# Questions at a Tautomerase Surface: A Minibinder, Mutation by Mutation

The target is a tautomerase family protein from Pseudonocardia, and the sequence shown may be one domain of it. Enzymes of this family typically use an amino-terminal proline in catalysis.

Target sequence: MPFYQCTTQAGLLTDGQKADLAREITRIHCAATGAPESFVTVSYHEVSPADLYVAGEPSSASRITGLIRAGRPESVTLELLTGISHAWTTVTGRPESDIACFLQEIDARHVMEGGRVLPRPGEEQRWLAHQN

The binder is a minibinder of 93 residues, largely helical, with loops at both ends.

Starting design: VDYELSEPFRRALQRVFQRAGRLYNRTRDWEAAWALLRRALSELLRSADAGAGDDDGFTPSDRDYLRSLFRYLFDDGEEDEETFERLMRLFNF

Predicted starting complex, target first:
């Protein structure tokens, strides 16, 4: 379920850096949450220099947004934010001032995977019994 | 059957599945992670069933869910890696 989108200037990251960062985001998410790696999606949205603004000016800043399951402890959320921000600086060699990371929590009932809406806490056994 | 789960119970259950998933992710030893899951859920179930003198904040619905889940996983289910990963998908996604 978790979906991370990295917005950055076109050409800022090499293909190798994209692969390394995607692998690190996956590792960090799974270490923090216990989720299997197969759940984690990382995508890149590259923009032209004219399409990203900070303080009303064109900027080469990067932004990482993650959609994650609602209801995780705040300590897990902090571990994700801290780890992903650090991984970005390590992989890219760029300063932390160039990156901001965001997490958006989403209710399981607002997620469909494989044609099935995900279960709320307490609905898992009924969901498993359906076996679709 | 759907259950209304209390906050304390949801947190306790989440911690159990998080521990098992973290062990699996670190070691890739699904059998060890499954054994951890079974032991931790057994301990939680024993605590819930002994609740005559203890106030753990668990409701009757929490206890019913835990008993049903334990039977589903360990009495009736297959113990294999595919099943373990599917559980981690549902409880840790």
């Amino acid at each position: 379920m978790p979906f991370y989108q990295c917005t950055t200037q076109a050409g800022l990251l090499t293909d190798g850096q994209k692969a390394d960062l995607a692998r690190e985001i996956t590792r960090i998410h799974c270490a923090a949450t216990g989720a299997p790696e197969s759940f984690v999606t990382v995508s890149y949205h590259e923009v032209s220099p004219a399409d990203l603004y900070v303080a009303g000016e064109p900027s080469s800043a990067s932004r990482i947004t993650g959609l994650i399951r609602a209801g995780r402890p705040e300590s897990v959320t902090l571990e994700l934010l801290t780890g992903i921000s650090h991984a970005w600086t390590t992989v890219t060699g760029r300063p932390e001032s160039d990156i901001a990371c965001f997490l958006q929590e989403i209710d399981a009932r607002h997620v469909m995977e494989g044609g099935r809406v995900l279960p709320r806490p307490g609905e898992e056994q009924r969901w498993l019994a359906h076996q679709n | 059957v759907d259950y209304e789960l209390s906050e304390p119970f949801r947190r306790a259950l989440q911690r159990v599945f998080q521990r098992a998933g973290r062990l699996y992710n670190r070691t890739r030893d699904w059998e060890a992670a499954w054994a951890l899951l079974r032991r931790a859920l057994s301990e939680l179930l024993r605590s819930a069933d002994a609740g005559a003198g203890d106030d753990d904040g668990f409701t009757p619905s929490d206890r019913d869910y835990l008993r049903s889940l334990f039977r589903y996983l360990f009495d009736d289910g297959e113990e294999d890696e595919e099943t373990f990963e599917r559980l981690m998908r549902l409880f840790n996604f």

How does this design sit on the target? The model gives no dependable placement, so no contact can yet be assigned to any binder residue. All structures here are predicted, and each verdict on binding is computed from how well the modelled interface scores, not measured. Every mutation below is in the binder, and each variant is compared with the incumbent, the best design so far.

## S68G, R89H, L90H and F93Y

Ser68 lies in helix 3, Arg89 and Leu90 in helix 4, and Phe93 at the very end of the chain. Their contacts in the starting design cannot be read. What happens when glycine, two histidines and a tyrosine replace them?

Predicted binding is essentially unchanged, and the starting design remains the incumbent. The variant has no reliable placement either, so the contacts offer no explanation.

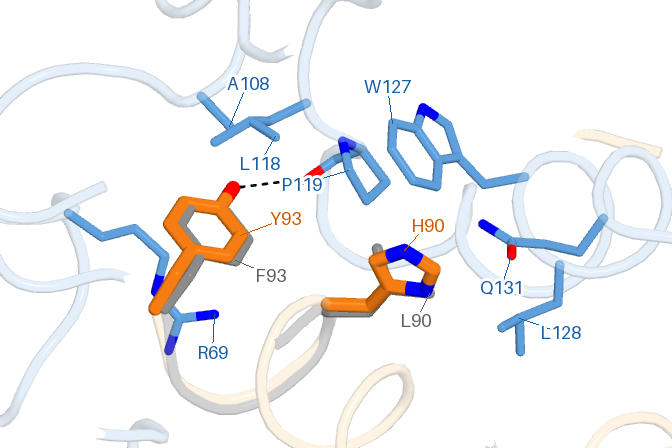
F93Y and L90H near target residues Arg69, Ala108, Leu118, Pro119, Trp127, Leu128 and Gln131, with the old side chains gray, the new ones orange and the target blue. Here and below, any dashes link polar atoms that lie close in one sampled model; some don't hold up in repeat predictions, and the text doesn't count them.

## Y65F and F93P

Tyr65 is in helix 3, and its contacts, like those of Phe93, are still unknown. Y65F removes only a hydroxyl, while F93P swaps a large aromatic ring for a compact proline. Can the design absorb both?

Predicted binding is reduced, and the variant is set aside. Losing the ring at the chain end may matter, but with no trustworthy pose and two mutations at once, that is only a guess.

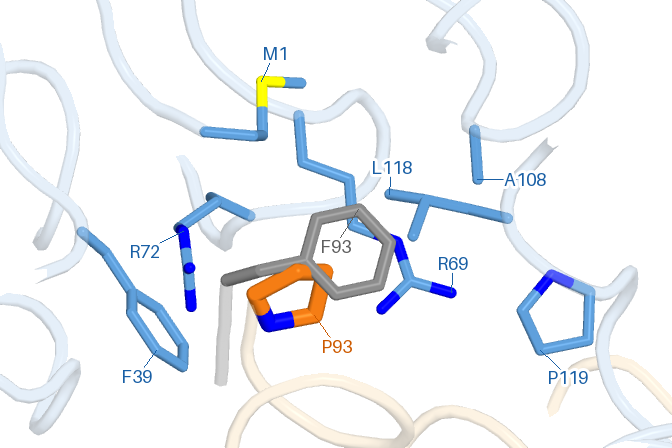
F93P with target residues Met1, Phe39, Arg69, Arg72, Ala108, Leu118 and Pro119.

## L5E and Y65F

Y65F is tried again, now beside L5E, which puts a negative charge in place of a greasy side chain in the first loop. Neither old residue has a readable contact. Does the new partner change the result?

Predicted affinity falls, and the incumbent stays. A charge may suit position 5 poorly, yet Y65F is present too, and the model shows no dependable contacts that could separate them.

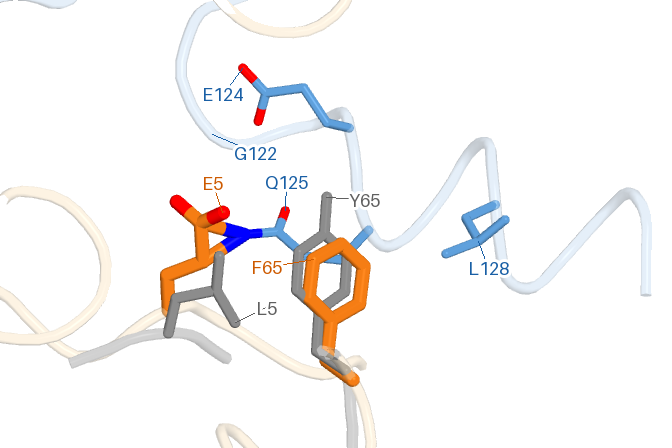
L5E and Y65F, with the old binder laid onto the new pose, near target residues Gly122, Glu124, Gln125 and Leu128.

## L5I and F93W

Here Leu5 becomes isoleucine, a similar greasy residue, and Phe93 becomes tryptophan, a larger aromatic one. The old contacts remain unreadable. What do these two mutations do together?

Predicted binding is improved, and this variant becomes the incumbent. The interface can now be read: Ile5 lies against the target's Pro121 and Gly122, while Trp93 reaches the target's Met1, Phe39, Arg69, Ala108, Val111 and Leu118. The broad aromatic surface of Trp93 probably suits this largely nonpolar patch, though the pair is not separated.

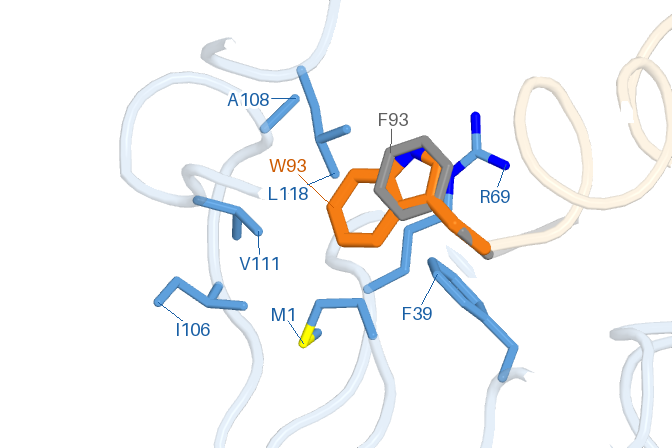
F93W with target residues Met1, Phe39, Arg69, Ile106, Ala108, Val111 and Leu118.

## F91D

Phe91, in helix 4, rests against the target's Glu124, and its backbone hydrogen-bonds to the target's Arg69. What if its ring is replaced by a short acid?

Predicted affinity falls sharply, the confident placement disappears, and the incumbent stays. A likely reason is that the mutation trades a greasy ring for a negative charge close to the target's own negative Glu124.

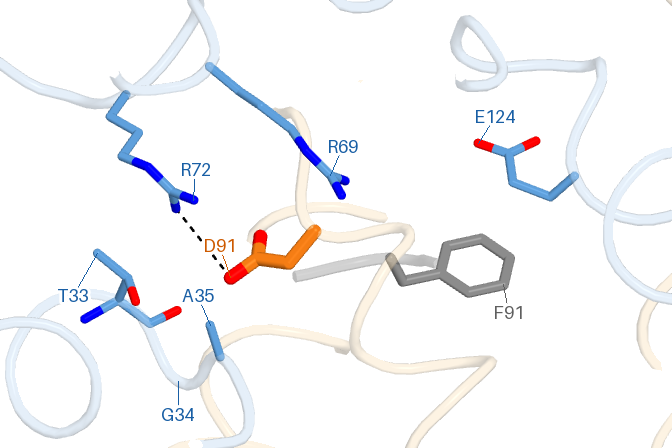
F91D with target residues Thr33, Gly34, Ala35, Arg69, Arg72 and Glu124.

## L90K and F91L

Leu90 touches the target's Pro119, Glu124, Trp127 and Leu128; its neighbor Phe91 keeps the contacts just described. L90K adds a long charged chain, and F91L keeps position 91 greasy but not aromatic. How does the pair fare?

Predicted binding is greatly reduced, again without a reliable pose, and the variant is dropped. Placing a charge among mostly nonpolar target residues may be costly, but F91L could share the blame.

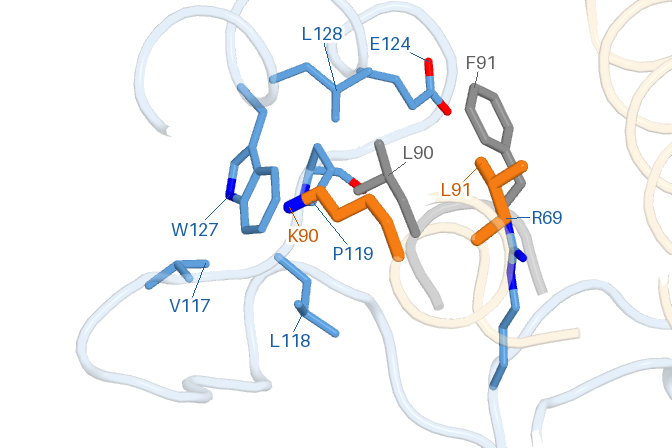
L90K and F91L, with the variant laid onto the earlier design's pose, near target residues Arg69, Val117, Leu118, Pro119, Glu124, Trp127 and Leu128.

## F91E

Position 91 is tested alone once more. Phe91 still lies by the target's Glu124, and glutamate is one carbon longer than aspartate. Does the extra length help?

Predicted binding is reduced, though less severely than with aspartate, and the incumbent holds. The placement is lost again. Like charges near Glu124 remain a plausible cause; the contacts cannot explain the difference in size between the two acids.

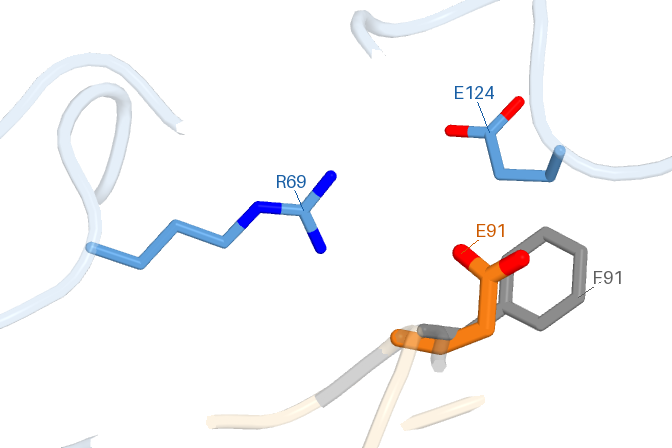
F91E with target residues Arg69 and Glu124.

## L90A

Leu90 is now changed alone, to small alanine. It currently meets the target's Pro119, Glu124, Trp127 and Leu128. What does trimming it do?

Predicted affinity rises greatly, and the variant becomes the incumbent. Ala90 still meets the target's Glu124, Trp127 and Leu128 but gives up Pro119. Since a contact is lost here, the gain probably comes from an easier fit for a small side chain, not from more contact.

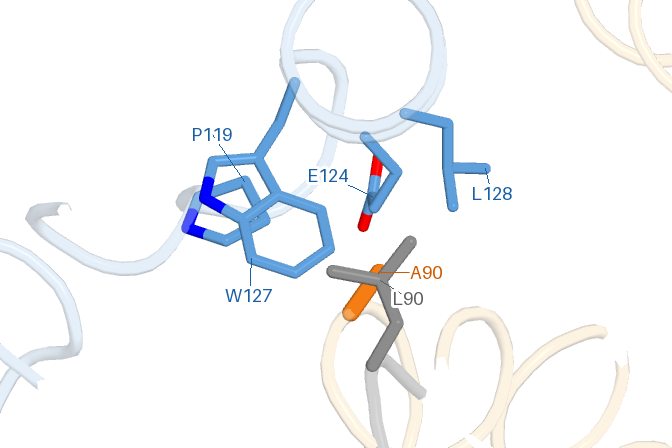
L90A with target residues Pro119, Glu124, Trp127 and Leu128.

## R11Y and Q18G

Both residues are in helix 1. Arg11 has no steady contact with the target, while Gln18 lies against the target's Thr33. R11Y brings in an aromatic ring; Q18G removes a side chain altogether. Which way does the balance tip?

Predicted binding is improved, and both mutations are carried forward. Tyr11 now rests on the target's Pro73, a natural partner for an aromatic ring, while Gly18 only grazes Thr33 and Gly34. Elsewhere, the binder's Asn25 gains a side-chain hydrogen bond to the backbone of the target's Glu37. The two mutations cannot be credited separately.

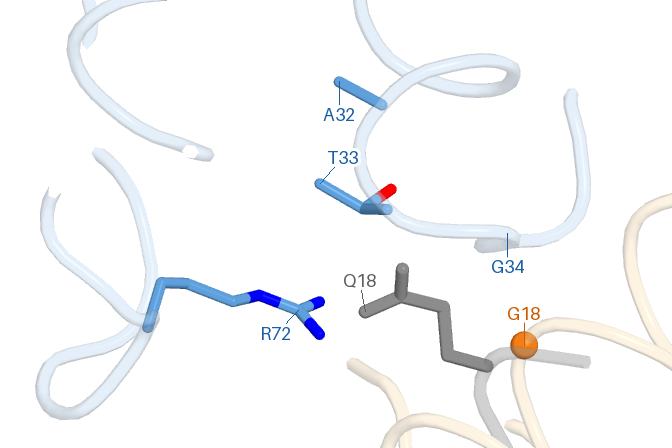
Q18G with target residues Ala32, Thr33, Gly34 and Arg72.

## Y11M, F17L, R22Y and F91V

Tyr11 touches the target's Pro73, Phe17 skims Gly34, and Phe91 keeps its place by Arg69 and Glu124. Arg22 hydrogen-bonds to the backbone of the target's Ala31 and Ala32 and lies against Gly34. Can four substitutions here be tolerated?

Predicted binding is sharply reduced, and the incumbent stays. Met11, Leu17 and Val91 keep the contacts of the residues they replace, but Tyr22 merely rests on Ala31. The lost hydrogen bonds of Arg22 are a reasonable suspect, not a proven cause.

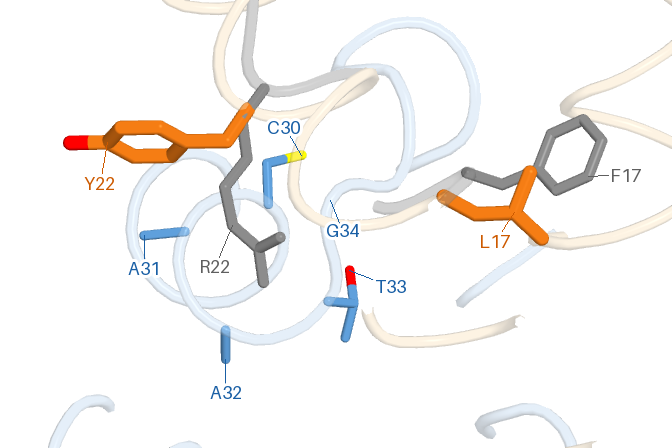
R22Y and F17L with target residues Cys30, Ala31, Ala32, Thr33 and Gly34.

## L69K and M88V

Leu69, in helix 3, only brushes the target's Gln125. Met88, in helix 4, fits against the target's Pro36 and Phe39. What follows from a charge at 69 and a shorter side chain at 88?

Predicted affinity falls by a large margin, and the variant is discarded. Yet Lys69 lies more firmly on Gln125, and Val88 still reaches Pro36 and Phe39. The contacts at these two positions do not explain so large a drop.

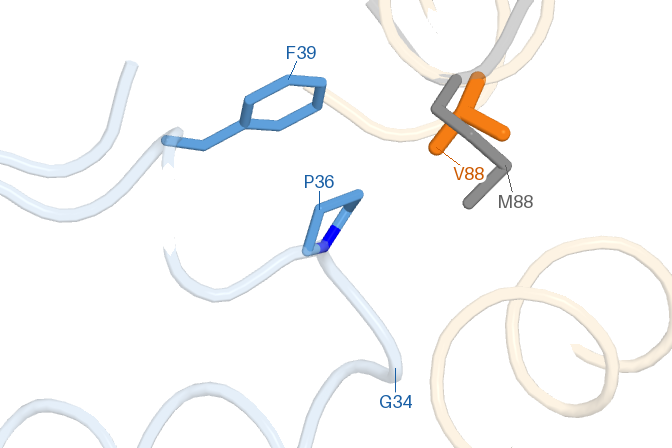
M88V with target residues Gly34, Pro36 and Phe39.

## D2V, Y11F, G18Q and A90L

Asp2, in the first loop, forms a salt bridge with the target's Arg126, despite the like charge of Glu123 nearby. Tyr11 touches Pro73, Gly18 grazes Thr33 and Gly34, and Ala90 meets Glu124, Trp127 and Leu128. D2V removes a charge, Y11F a hydroxyl, and the other two restore earlier residues. Is the combination an advance?

Predicted binding is greatly reduced, and the incumbent remains. Gln18 gains a hydrogen bond to the backbone of the target's Ala32, and Leu90 recovers Pro119, so added contacts do not rescue the variant. The lost salt bridge and the bulkier residue at 90 may both contribute.

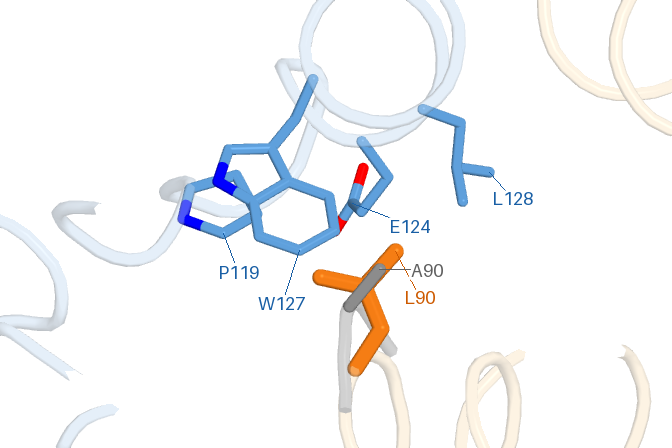
A90L with target residues Pro119, Glu124, Trp127 and Leu128.

## Y11R and A90L

This variant restores the starting residues at two positions. Tyr11 currently rests on the target's Pro73, and Ala90 on Glu124, Trp127 and Leu128. Does going back cost anything?

Predicted affinity falls steeply, and neither mutation is kept. Arg11 has no steady target contact, while Leu90 regains Pro119 but loses Glu124. The result agrees with L90A, tested alone, in suggesting that bulk at 90 is unwelcome; the share due to Y11R is unknown.

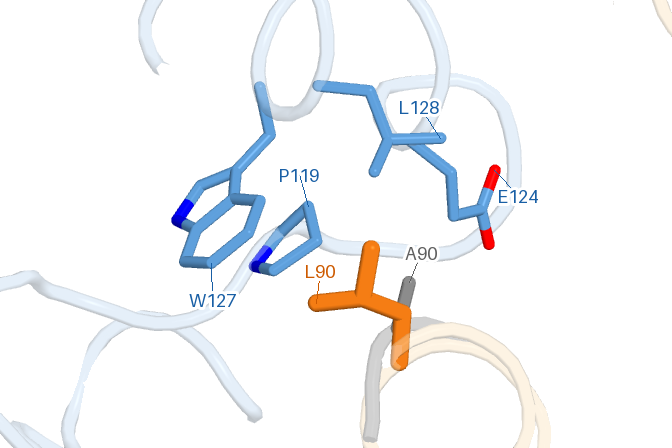
A90L, here made with Y11R, near target residues Pro119, Glu124, Trp127 and Leu128.

## N25H and R89M

Asn25, in helix 1, hydrogen-bonds to the backbone of the target's Ala35 and Glu37. Arg89, in helix 4, forms a salt bridge with the target's Glu113 and lies against Phe39, Leu118 and Trp127. Can histidine and methionine take over?

Predicted binding is sharply reduced, so the incumbent stands. His25 touches Cys30, Ala31 and Glu37 without those hydrogen bonds. Met89 touches plenty of target surface but, being uncharged, cannot form the salt bridge. Losing these polar links is a likely reason, shared between the two mutations.

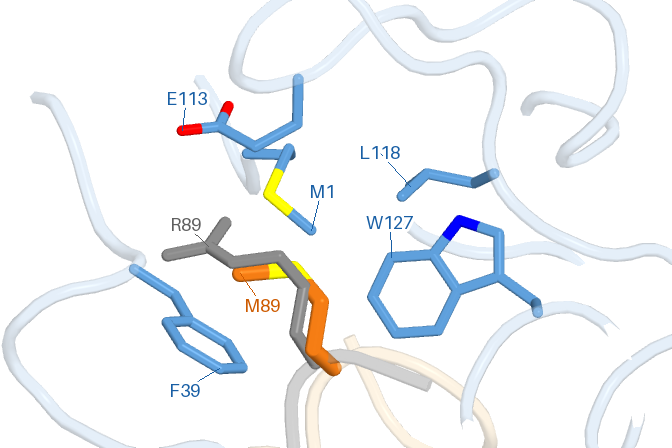
R89M with target residues Met1, Phe39, Glu113, Leu118 and Trp127.

## Q14K and R86T

Gln14, in helix 1, hydrogen-bonds to the backbone of the target's Gly71. Arg86, in helix 4, does the same with Leu128. What do a lysine and a short threonine offer instead?

Predicted affinity falls heavily, and the variant is rejected. Lys14 sits near the target's Arg72, a like charge, and Thr86 touches Trp127 without the old hydrogen bond. Repulsion at 14 is a plausible factor, but R86T may matter as much.

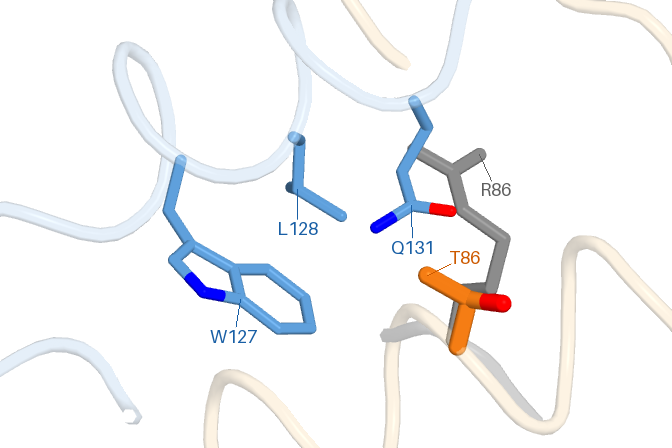
R86T with target residues Trp127, Leu128 and Gln131.

## R10Q, T83S, L87V and R89K

Arg10, in helix 1, lies against the target's Pro121. In helix 4, Thr83 has no steady contact, Leu87 touches Leu128, and Arg89 pairs with Glu113. All four mutations are conservative in size or character. Do they add up to anything?

Predicted binding is improved, and this variant becomes the incumbent. The four positions keep their previous contacts, including the salt bridge, now made by Lys89. New hydrogen bonds appear elsewhere, such as one from the binder's Gln14 to the target's Arg72. Why these changes help is not clear from the contacts, and no single mutation earns the credit.

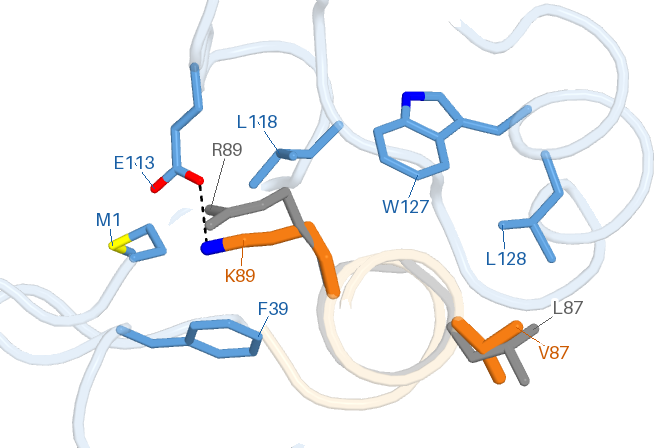
R89K and L87V with target residues Met1, Phe39, Glu113, Leu118, Trp127 and Leu128.

## R28Q and A90R

Arg28, in the loop after helix 1, forms a salt bridge with the target's Glu37. Ala90 meets Glu124, Trp127 and Leu128. R28Q removes a charge, and A90R adds one with a long side chain. What is the effect?

Predicted binding is greatly reduced, and the incumbent is retained. Gln28 has no steady contact, and Arg90 comes near the target's Arg116, a like charge. The lost salt bridge and the crowded, charged residue at 90 are both credible causes.

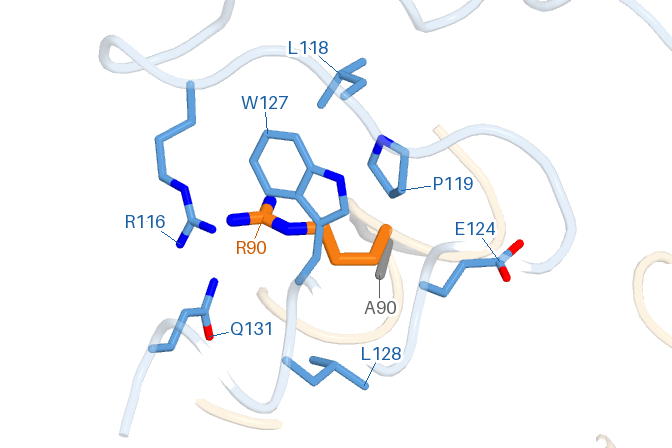
A90R with target residues Arg116, Leu118, Pro119, Glu124, Trp127, Leu128 and Gln131.

## The design that stands

The best design overall is the one that gained R10Q, T83S, L87V and R89K. It also carries L5I, R11Y, Q18G, L90A and F93W, and its predicted binding is greatly improved over the starting design, with a confident modelled interface.

Final design: VDYEISEPFQYALQRVFGRAGRLYNRTRDWEAAWALLRRALSELLRSADAGAGDDDGFTPSDRDYLRSLFRYLFDDGEEDEESFERVMKAFNW

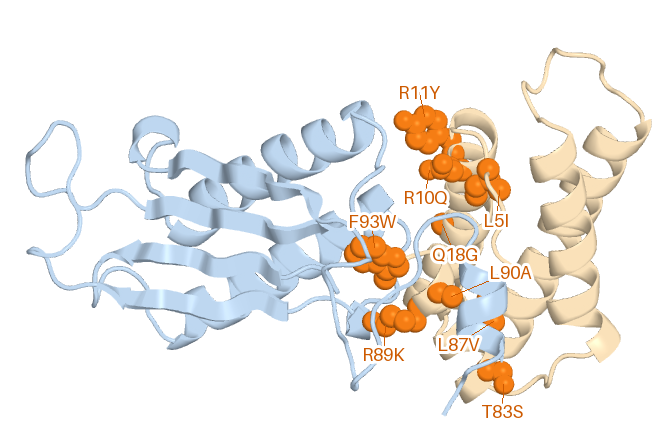
The whole final complex, with the target pale blue, the binder pale orange, and the side chains that differ from the start shown as orange spheres.

## What does this target want from a binder?

The clearest evidence comes from mutations made alone. At 90, the predictions favor small alanine; leucine, lysine and arginine all appear in variants that fare worse than those with alanine. At 91, they favor phenylalanine over an acid beside the target's Glu124. Leucine and valine also accompany losses there, but never alone.

At the chain end, a large aromatic residue is favored: Trp93 covers the nonpolar patch around the target's Met1, Ala108, Val111 and Leu118. A greasy residue at 5 and tyrosine at 11 look suitable against the target's prolines, although their effects are never isolated.

Around this core, the predictions favor well-matched polar partners: Asp2 for Arg126, Arg28 for Glu37, and a positive residue at 89 for Glu113. Arg22 and Asn25 serve the exposed backbone of target residues 31 to 37, and Gln14 that of Gly71. Variants that lose these links do worse, always with other mutations present.

What to avoid, then, is bulk at 90, acid at 91, and positive charge at 14 near Arg72. More contact is not a safe guide by itself: leucine at 90 touches Pro119, yet alanine is predicted to bind better.